Biochemist: The target is an XRE family transcriptional regulator from Actinomycetes.

Target sequence: MINARRRRFGAYLARLRRDARKSQRQLAEMLCQVSGTASVTRHEVSRRERGERVPDVWLSAPAKARALYLDRVAWAHTKAGNASSAMRTLSEAHEVMATEGSQEAPDWAYWVSSEELDVMDARVYTELRRPLRAVPLLKEVLSRYDPTHTRELALYLSWLAVALADANEPEEAASTAGRLLHLTADFPSDRTAKRGRFVLAKLEPYREVPEVREVLDMHTV

Starting binder: MSKKYYFVKIIFRDFDDVVEDEVAEVKKESEKKGDGKGKISKKVLEKALKINETMFEFLFEFFN

Structure prediction before any mutation:
Amino acid sequence: MINARRRRFGAYLARLRRDARKSQRQLAEMLCQVSGTASVTRHEVSRRERGERVPDVWLSAPAKARALYLDRVAWAHTKAGNASSAMRTLSEAHEVMATEGSQEAPDWAYWVSSEELDVMDARVYTELRRPLRAVPLLKEVLSRYDPTHTRELALYLSWLAVALADANEPEEAASTAGRLLHLTADFPSDRTAKRGRFVLAKLEPYREVPEVREVLDMHTV
Amino acid sequence: MSKKYYFVKIIFRDFDDVVEDEVAEVKKESEKKGDGKGKISKKVLEKALKINETMFEFLFEFFN
Repeated sequence: MINARRRRFGAYLARLRRDARKSQRQLAEMLCQVSGTASVTRHEVSRRERGERVPDVWLSAPAKARALYLDRVAWAHTKAGNASSAMRTLSEAHEVMATEGSQEAPDWAYWVSSEELDVMDARVYTELRRPLRAVPLLKEVLSRYDPTHTRELALYLSWLAVALADANEPEEAASTAGRLLHLTADFPSDRTAKRGRFVLAKLEPYREVPEVREVLDMHTV
Repeated sequence: MSKKYYFVKIIFRDFDDVVEDEVAEVKKESEKKGDGKGKISKKVLEKALKINETMFEFLFEFFN
């Protein structure tokens, strides 16, 4: 039982590493940079991918780490179709940050902010088909976003395009999709390619709109 | 941007893909078996929460 769970965890880690196109050595080097230690090695990464260490981590976690976890719980409820639970959990994440966010954070979570929680809020609203809530949040996040973070920018644009389509704004959704597809061509990844295909599928009902037809025709087989 | 920020943020974004893919497989198999919406929802939630727990256990262990 425990060994099977540890192997499954190691498989998830290996999948994350492969999807980011990193070797075990490259992952160890990145983790040394993030943690501020030179002690993480390829051997350490390999051991964890095999599920050899599994601690309790969130029961004692500082506020920023708990907020990240709550975001993932909200996403789980969202995928399960539990909209009320998803929204409550998003509110809990914001409350933790508002009341306890000054706690010293682990090095890996110091970047957590209300802006990052707003990104998850917008993703949840998009998935729950609440575009009137999602669109303003995404536009606000994108207005301040560092354009050198092109992978994240492409993902945020994909959520905005979906939310705009759901809001019956197909011209703006097509324009947003065009910007996303341009970034995907320049900075490809499996995730952004998958998001691009999903966005194009979401636009198909609007094919008679000239801007939509243009974007779809650029990617017709 | 801090290297710590960028790397961990990438992990969380890639983690979203893992959850989405695993949940889609659970839903597909449950629908194939003819499970009702309530049972599908419960299986999806349990799977997603388990992946979350495993990922956070890894992060805490790795960075301590």

Structural biologist: Every structure and binding outcome here is computed, not measured.

Biochemist: The first variant changes the binder's E to F at position 22, V to T at 23, N to D at 52 and F to I at 63. On the target, the old residues touch R8 and R15; K79; R72; and L31, V34 and W108, respectively. Which way does predicted binding move?

Structural biologist: Sharply downward. No reliable pose emerges, so the cause is unclear.

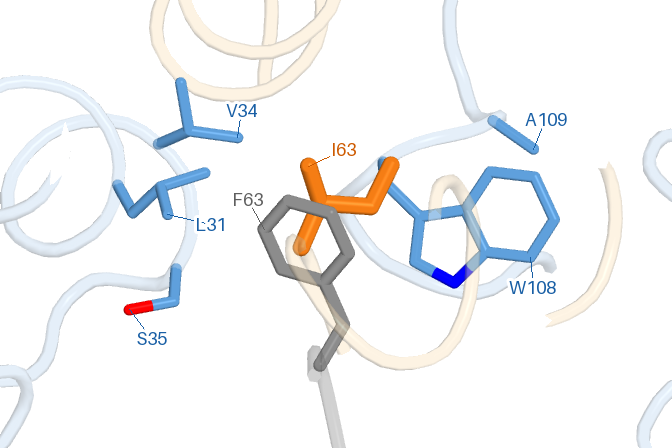
F to I at 63, overlaid on the earlier pose near L31, V34 and W108, with old side chains gray, new orange and target residues blue. Here and below, any dashes link polar atoms that lie close in one sampled model; a bond that most other predictions lack is treated as absent in the text.

Biochemist: Next are L to A at 45, F to D at 56, E to A at 57 and L to M at 59. Binder L45 packs against target A76 and H77, and binder F56 against L68 and Y69. Should this bind worse?

Structural biologist: Yes, far worse in prediction. Position 45 now only grazes H77, and 56 hydrogen-bonds to Y69 but leaves L68, probably sacrificing hydrophobic packing.

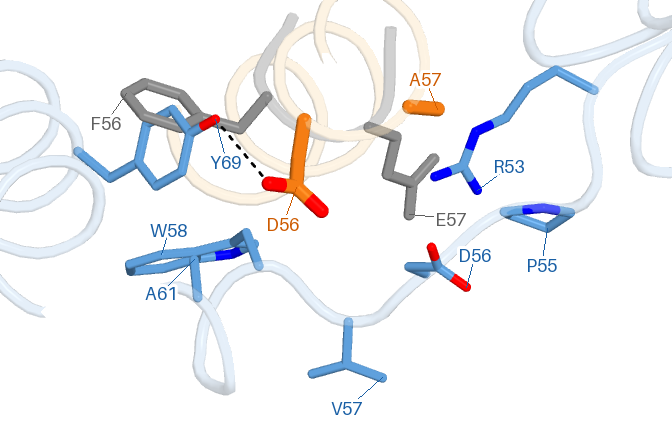
F to D at 56 and E to A at 57, near target W58 and Y69.

Biochemist: Take D to A at 14, D to Y at 21, I to A at 51 and F to W at 62. The aspartates pair with target R151 and K194. Is that beneficial?

Structural biologist: No, it is predicted to be very detrimental. Those salt bridges become impossible, but without a trustworthy pose that explanation is tentative.

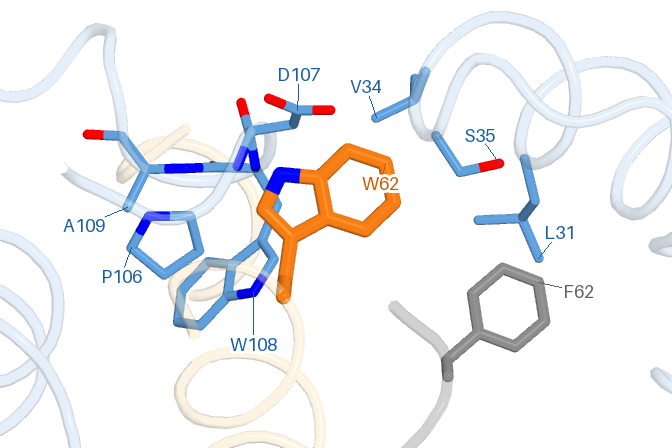
F to W at 62, overlaid on the earlier pose near target L31 and W108.

Biochemist: Would V to W at 44, which rests on target K79 and A80, plus F to S at 63, tighten or loosen the grip?

Structural biologist: Loosen it greatly, by prediction, leaving the placement uncertain. Tryptophan may crowd its site, or serine may offer too little packing.

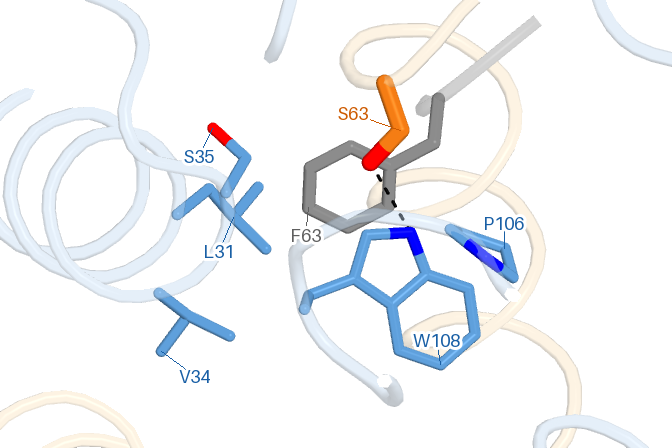
F to S at 63, near target V34 and W108.

Biochemist: Now I to L at 11, E to Y at 22, L to Y at 45 and F to Y at 62, which sits against target L31, V40 and R48. Better or worse?

Structural biologist: Predicted far worse, with no dependable structure to show why.

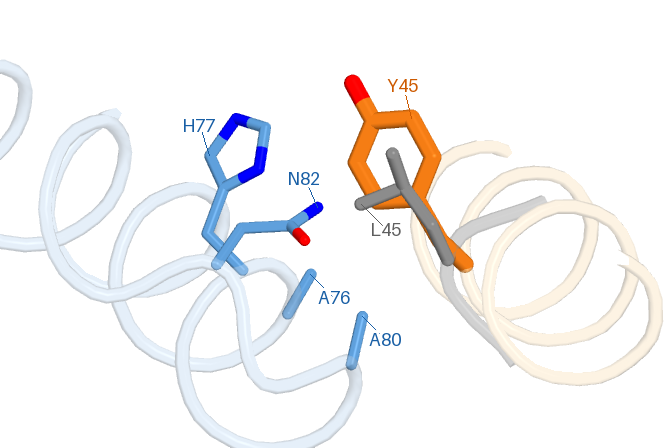
L to Y at 45, overlaid on the earlier pose near target A76 and H77.

Biochemist: Where do Y to E at 6 and T to N at 54 push binding? The tyrosine grazes target E152, and the threonine packs against F9.

Structural biologist: Upward, in prediction, so this becomes the working design. Both new residues make only glancing contact. The binder shifts and its Y5 reaches target W108, which may help.

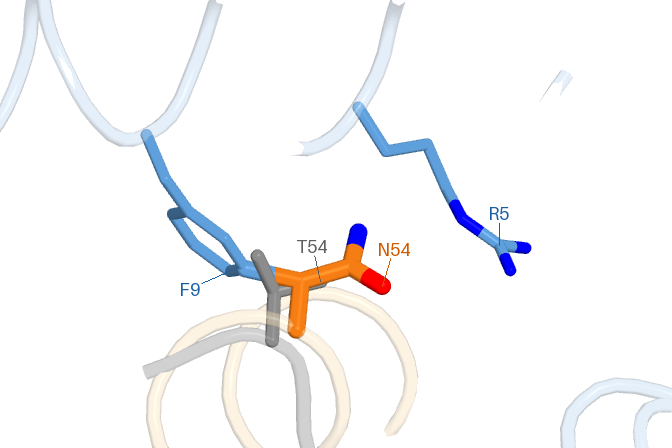
T to N at 54, near target R5 and F9.

Biochemist: Should K to R at 9, with E to D at 53, bind worse? The lysine touches target W111 and pairs with E116; the glutamate touches P55.

Structural biologist: Yes, the modelled binding is much weaker. The arginine pairs with E152 instead, and the aspartate with R53. Binder D17 and E20 lose salt bridges to target R123, so the altered pose may be responsible.

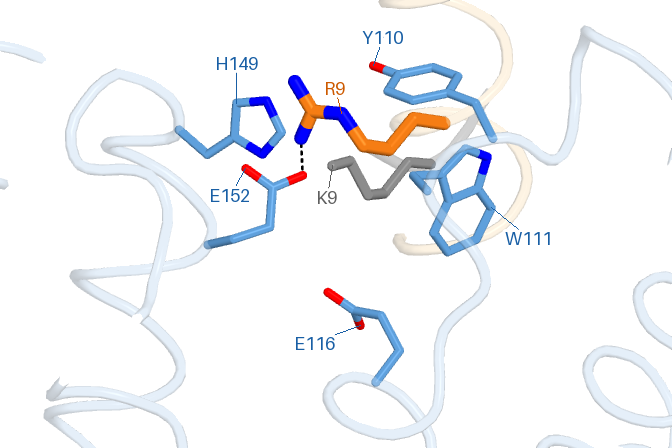
K to R at 9, near target W111, E116 and E152.

Biochemist: Consider V to S at 8, I to K at 10, E to D at 53 and E to F at 57. The valine contacts target W108 and W111, and position 57 pairs with R6. Does this help?

Structural biologist: Yes, predicted binding improves, and all are carried forward. Serine still meets both tryptophans, the aspartate hydrogen-bonds to Y69, and binder K4 gains a salt bridge to target D107. Positions 10 and 57 lack stable contacts, so the gain may come from repositioning.

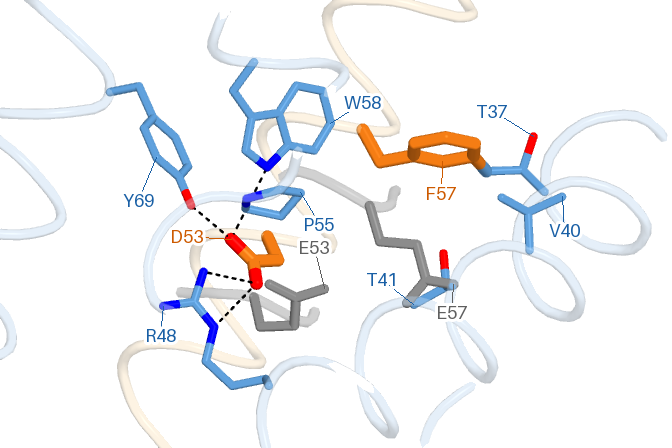
E to F at 57 and E to D at 53, near target W58 and Y69.

Biochemist: Then F to Y at 15, D to L at 16, L to P at 49 and F to W at 56. Binder D16 pairs with target R72, R123 and R191, and binder L49 packs against V73 and A76. Tighter or looser?

Structural biologist: Much looser, the prediction says, with no convincing pose. Leucine cannot balance those arginines, and proline may break the helix.

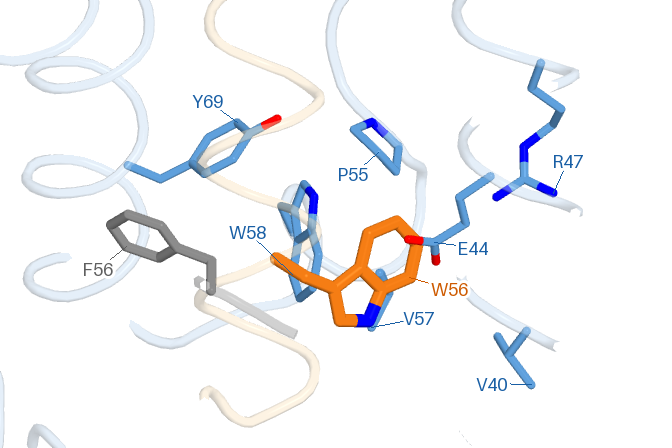
F to W at 56, overlaid on the earlier pose near target W58 and Y69.

Biochemist: What about K to H at 10, R to L at 13, E to K at 22 and F to Y at 58? The arginine pairs with target E152, and the phenylalanine touches L13. Better or worse?

Structural biologist: Far worse, as computed. Histidine hydrogen-bonds to R151 and E152, but position 13 trades its polar contacts for packing on L155, and binder D16 loses target R191. Those losses may outweigh the gains.

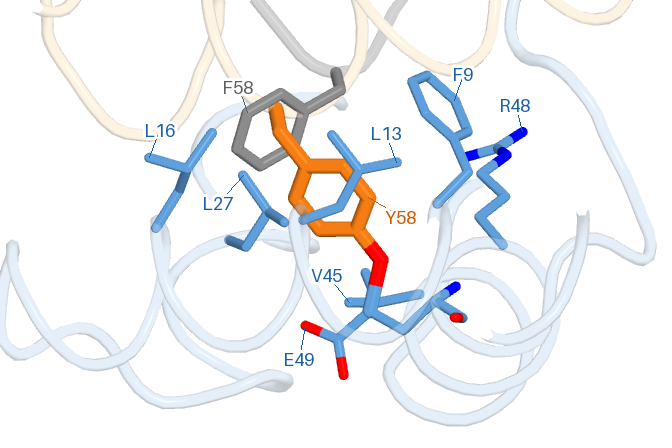
F to Y at 58, near target L13 and L27.

Biochemist: Next come I to V at 11, D to R at 21, E to M at 22 and L to Y at 45. Only the leucine makes firm contact, with target A76 and H77. Which direction?

Structural biologist: Steeply downward in prediction. Tyrosine hydrogen-bonds to H77 but leaves A76, perhaps fitting less snugly.

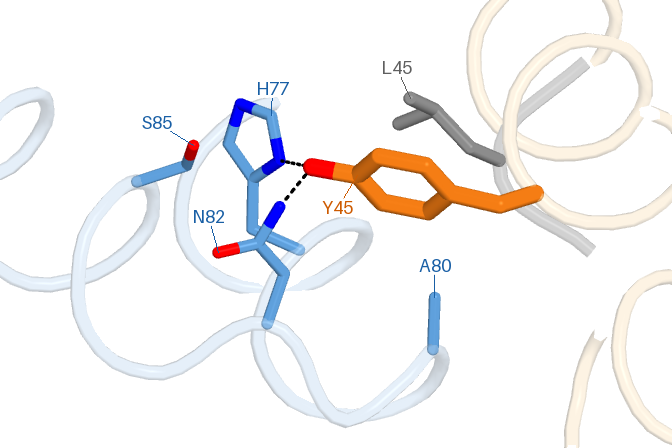
L to Y at 45 near target H77 and A80, with the old binder overlaid on the new pose.

Biochemist: Should K to R at 9, with E to V at 61, bind worse? The lysine pairs with target E116; the glutamate has no lasting partner.

Structural biologist: Yes, it is predicted to. Arginine keeps E116 and adds a hydrogen bond to Y145, while valine takes over target F9 from binder N54. These contacts don't explain the decline.

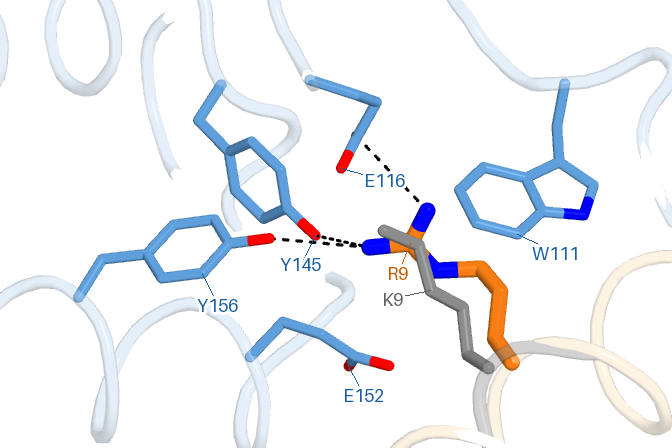
K to R at 9, near target E116 and Y145.

Biochemist: Are E to D at 20, L to I at 45, and F to H at both 56 and 60 beneficial? The glutamate pairs with target K79, and both rings pack against W58 and W108.

Structural biologist: No, predicted binding suffers badly. The shorter acid loses K79, and both histidines leave W108, probably being too polar for that patch.

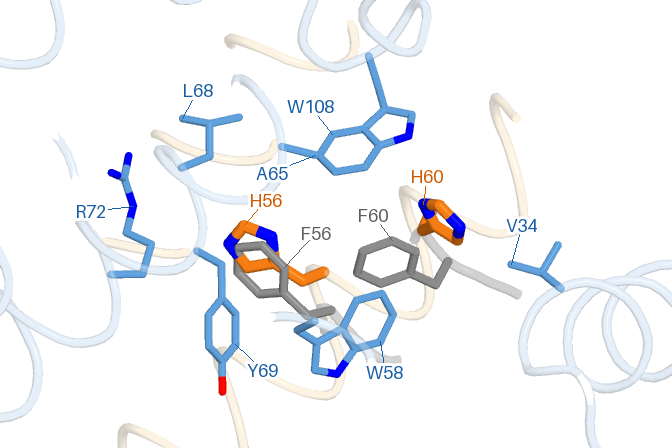
F to H at 56 and 60, near target W58, Y69 and W108.

Biochemist: Would F to Q at 7, F to I at 12, D to E at 14 and K to E at 50 tighten or loosen things? Only position 12 is well engaged, against target L68, W108 and W111.

Structural biologist: Likely neither, by prediction, so the working design stays. Isoleucine keeps L68 and W111, suggesting a ring is dispensable there.

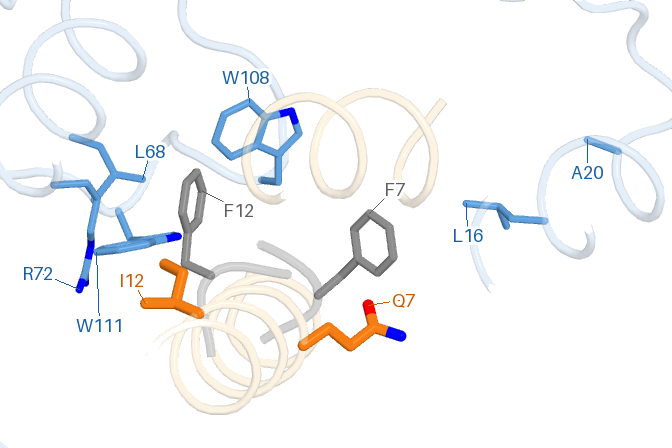
F to I at 12 and F to Q at 7, with target L68 and W111.

Biochemist: Now F to Y at 7, V to T at 44, L to I at 45 and F to E at 57. Positions 44 and 45 cover target A76, H77, K79 and A80. Better or worse?

Structural biologist: Much worse in the model. Both let go of that patch, which probably matters. The glutamate pairs with R48 but sits near the like-charged D56.

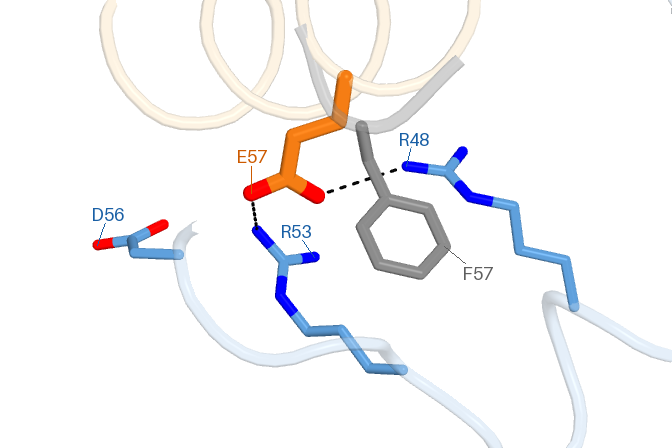
F to E at 57 near target R48 and D56, with the old binder overlaid on the new pose.

Biochemist: Which way do Y to L at 5, D to Y at 16, F to Y at 58 and E to I at 61 move binding? Position 5 touches target Y110 and W111, and 16 pairs with the arginine cluster.

Structural biologist: Far downward, as predicted. Tyrosine at 16 packs against R72, W75 and R123, but probably cannot replace the missing charge. Binder K9 also loses target E116.

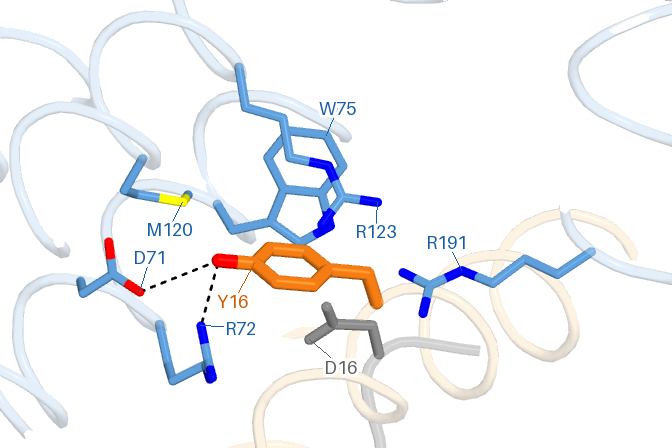
D to Y at 16, near target R72, R123 and R191.

Biochemist: Should Y to E at 5, F to Q at 7, K to R at 9 and F to I at 12 bind worse? The old residues at 5, 9 and 12 all touch target W111.

Structural biologist: No, predicted binding improves, and this becomes the working design. All still touch W111, and arginine pairs with E116 while hydrogen-bonding to Y156. Since it appears in weaker variants too, its value probably depends on its neighbours.

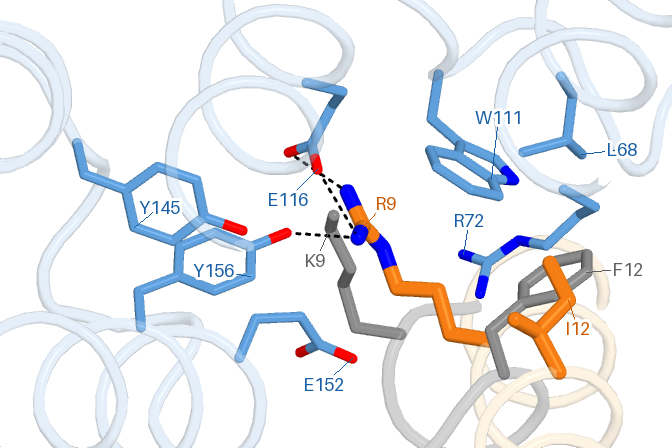
K to R at 9 and F to I at 12, near target W111, E116 and Y156.

Biochemist: Are M to I at 1, K to F at 10, I to V at 11 and D to S at 53 beneficial? The methionine touches target H149, and the aspartate lies near D56.

Structural biologist: No, they are predicted to be detrimental. Removing that repulsion may not offset losing H149 and binder R13's packing against target R151.

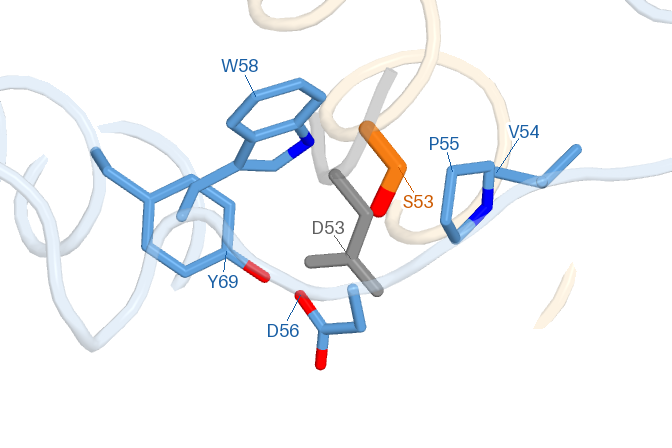
D to S at 53, near target D56, W58 and Y69.

Biochemist: Which design is best overall?

Structural biologist: The one combining the changes kept at 5 through 10, 12, 53, 54 and 57. It is predicted to bind far better than the start.

Final binder: MSKKEEQSRKIIRDFDDVVEDEVAEVKKESEKKGDGKGKISKKVLEKALKINDNMFFFLFEFFN

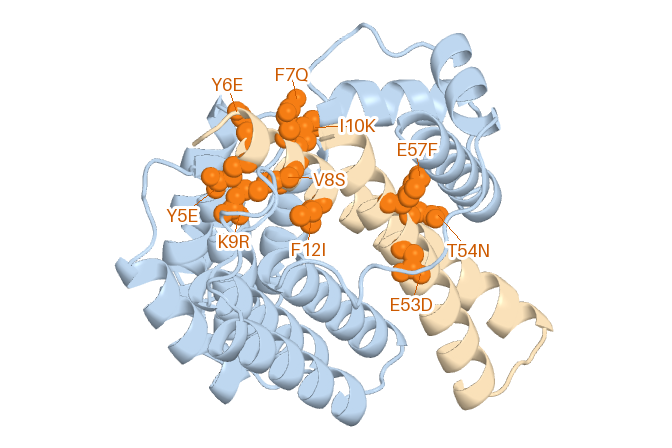
The final complex, with target pale blue, binder pale orange and changed side chains as orange spheres.

Biochemist: What does this target want from a binder?

Structural biologist: The predictions favor complementary charges along the first helix: acids at 16, 17 and 20 facing target R72, R123, R191 and K79, and bases at 4, 9 and 13 facing D107, E116 and E152. Serine at 8 and isoleucine at 12 suffice beside W111.

On the second helix, they favor valine at 44 and leucines at 45 and 49 against the target's V73 to A80 stretch, and phenylalanines at 56 and 60 against W58 and W108. They argue against removing the charge at 16, replacing leucine at 45, or putting polar residues at 56 and 60. Because the changes come in groups, each individual preference remains an inference.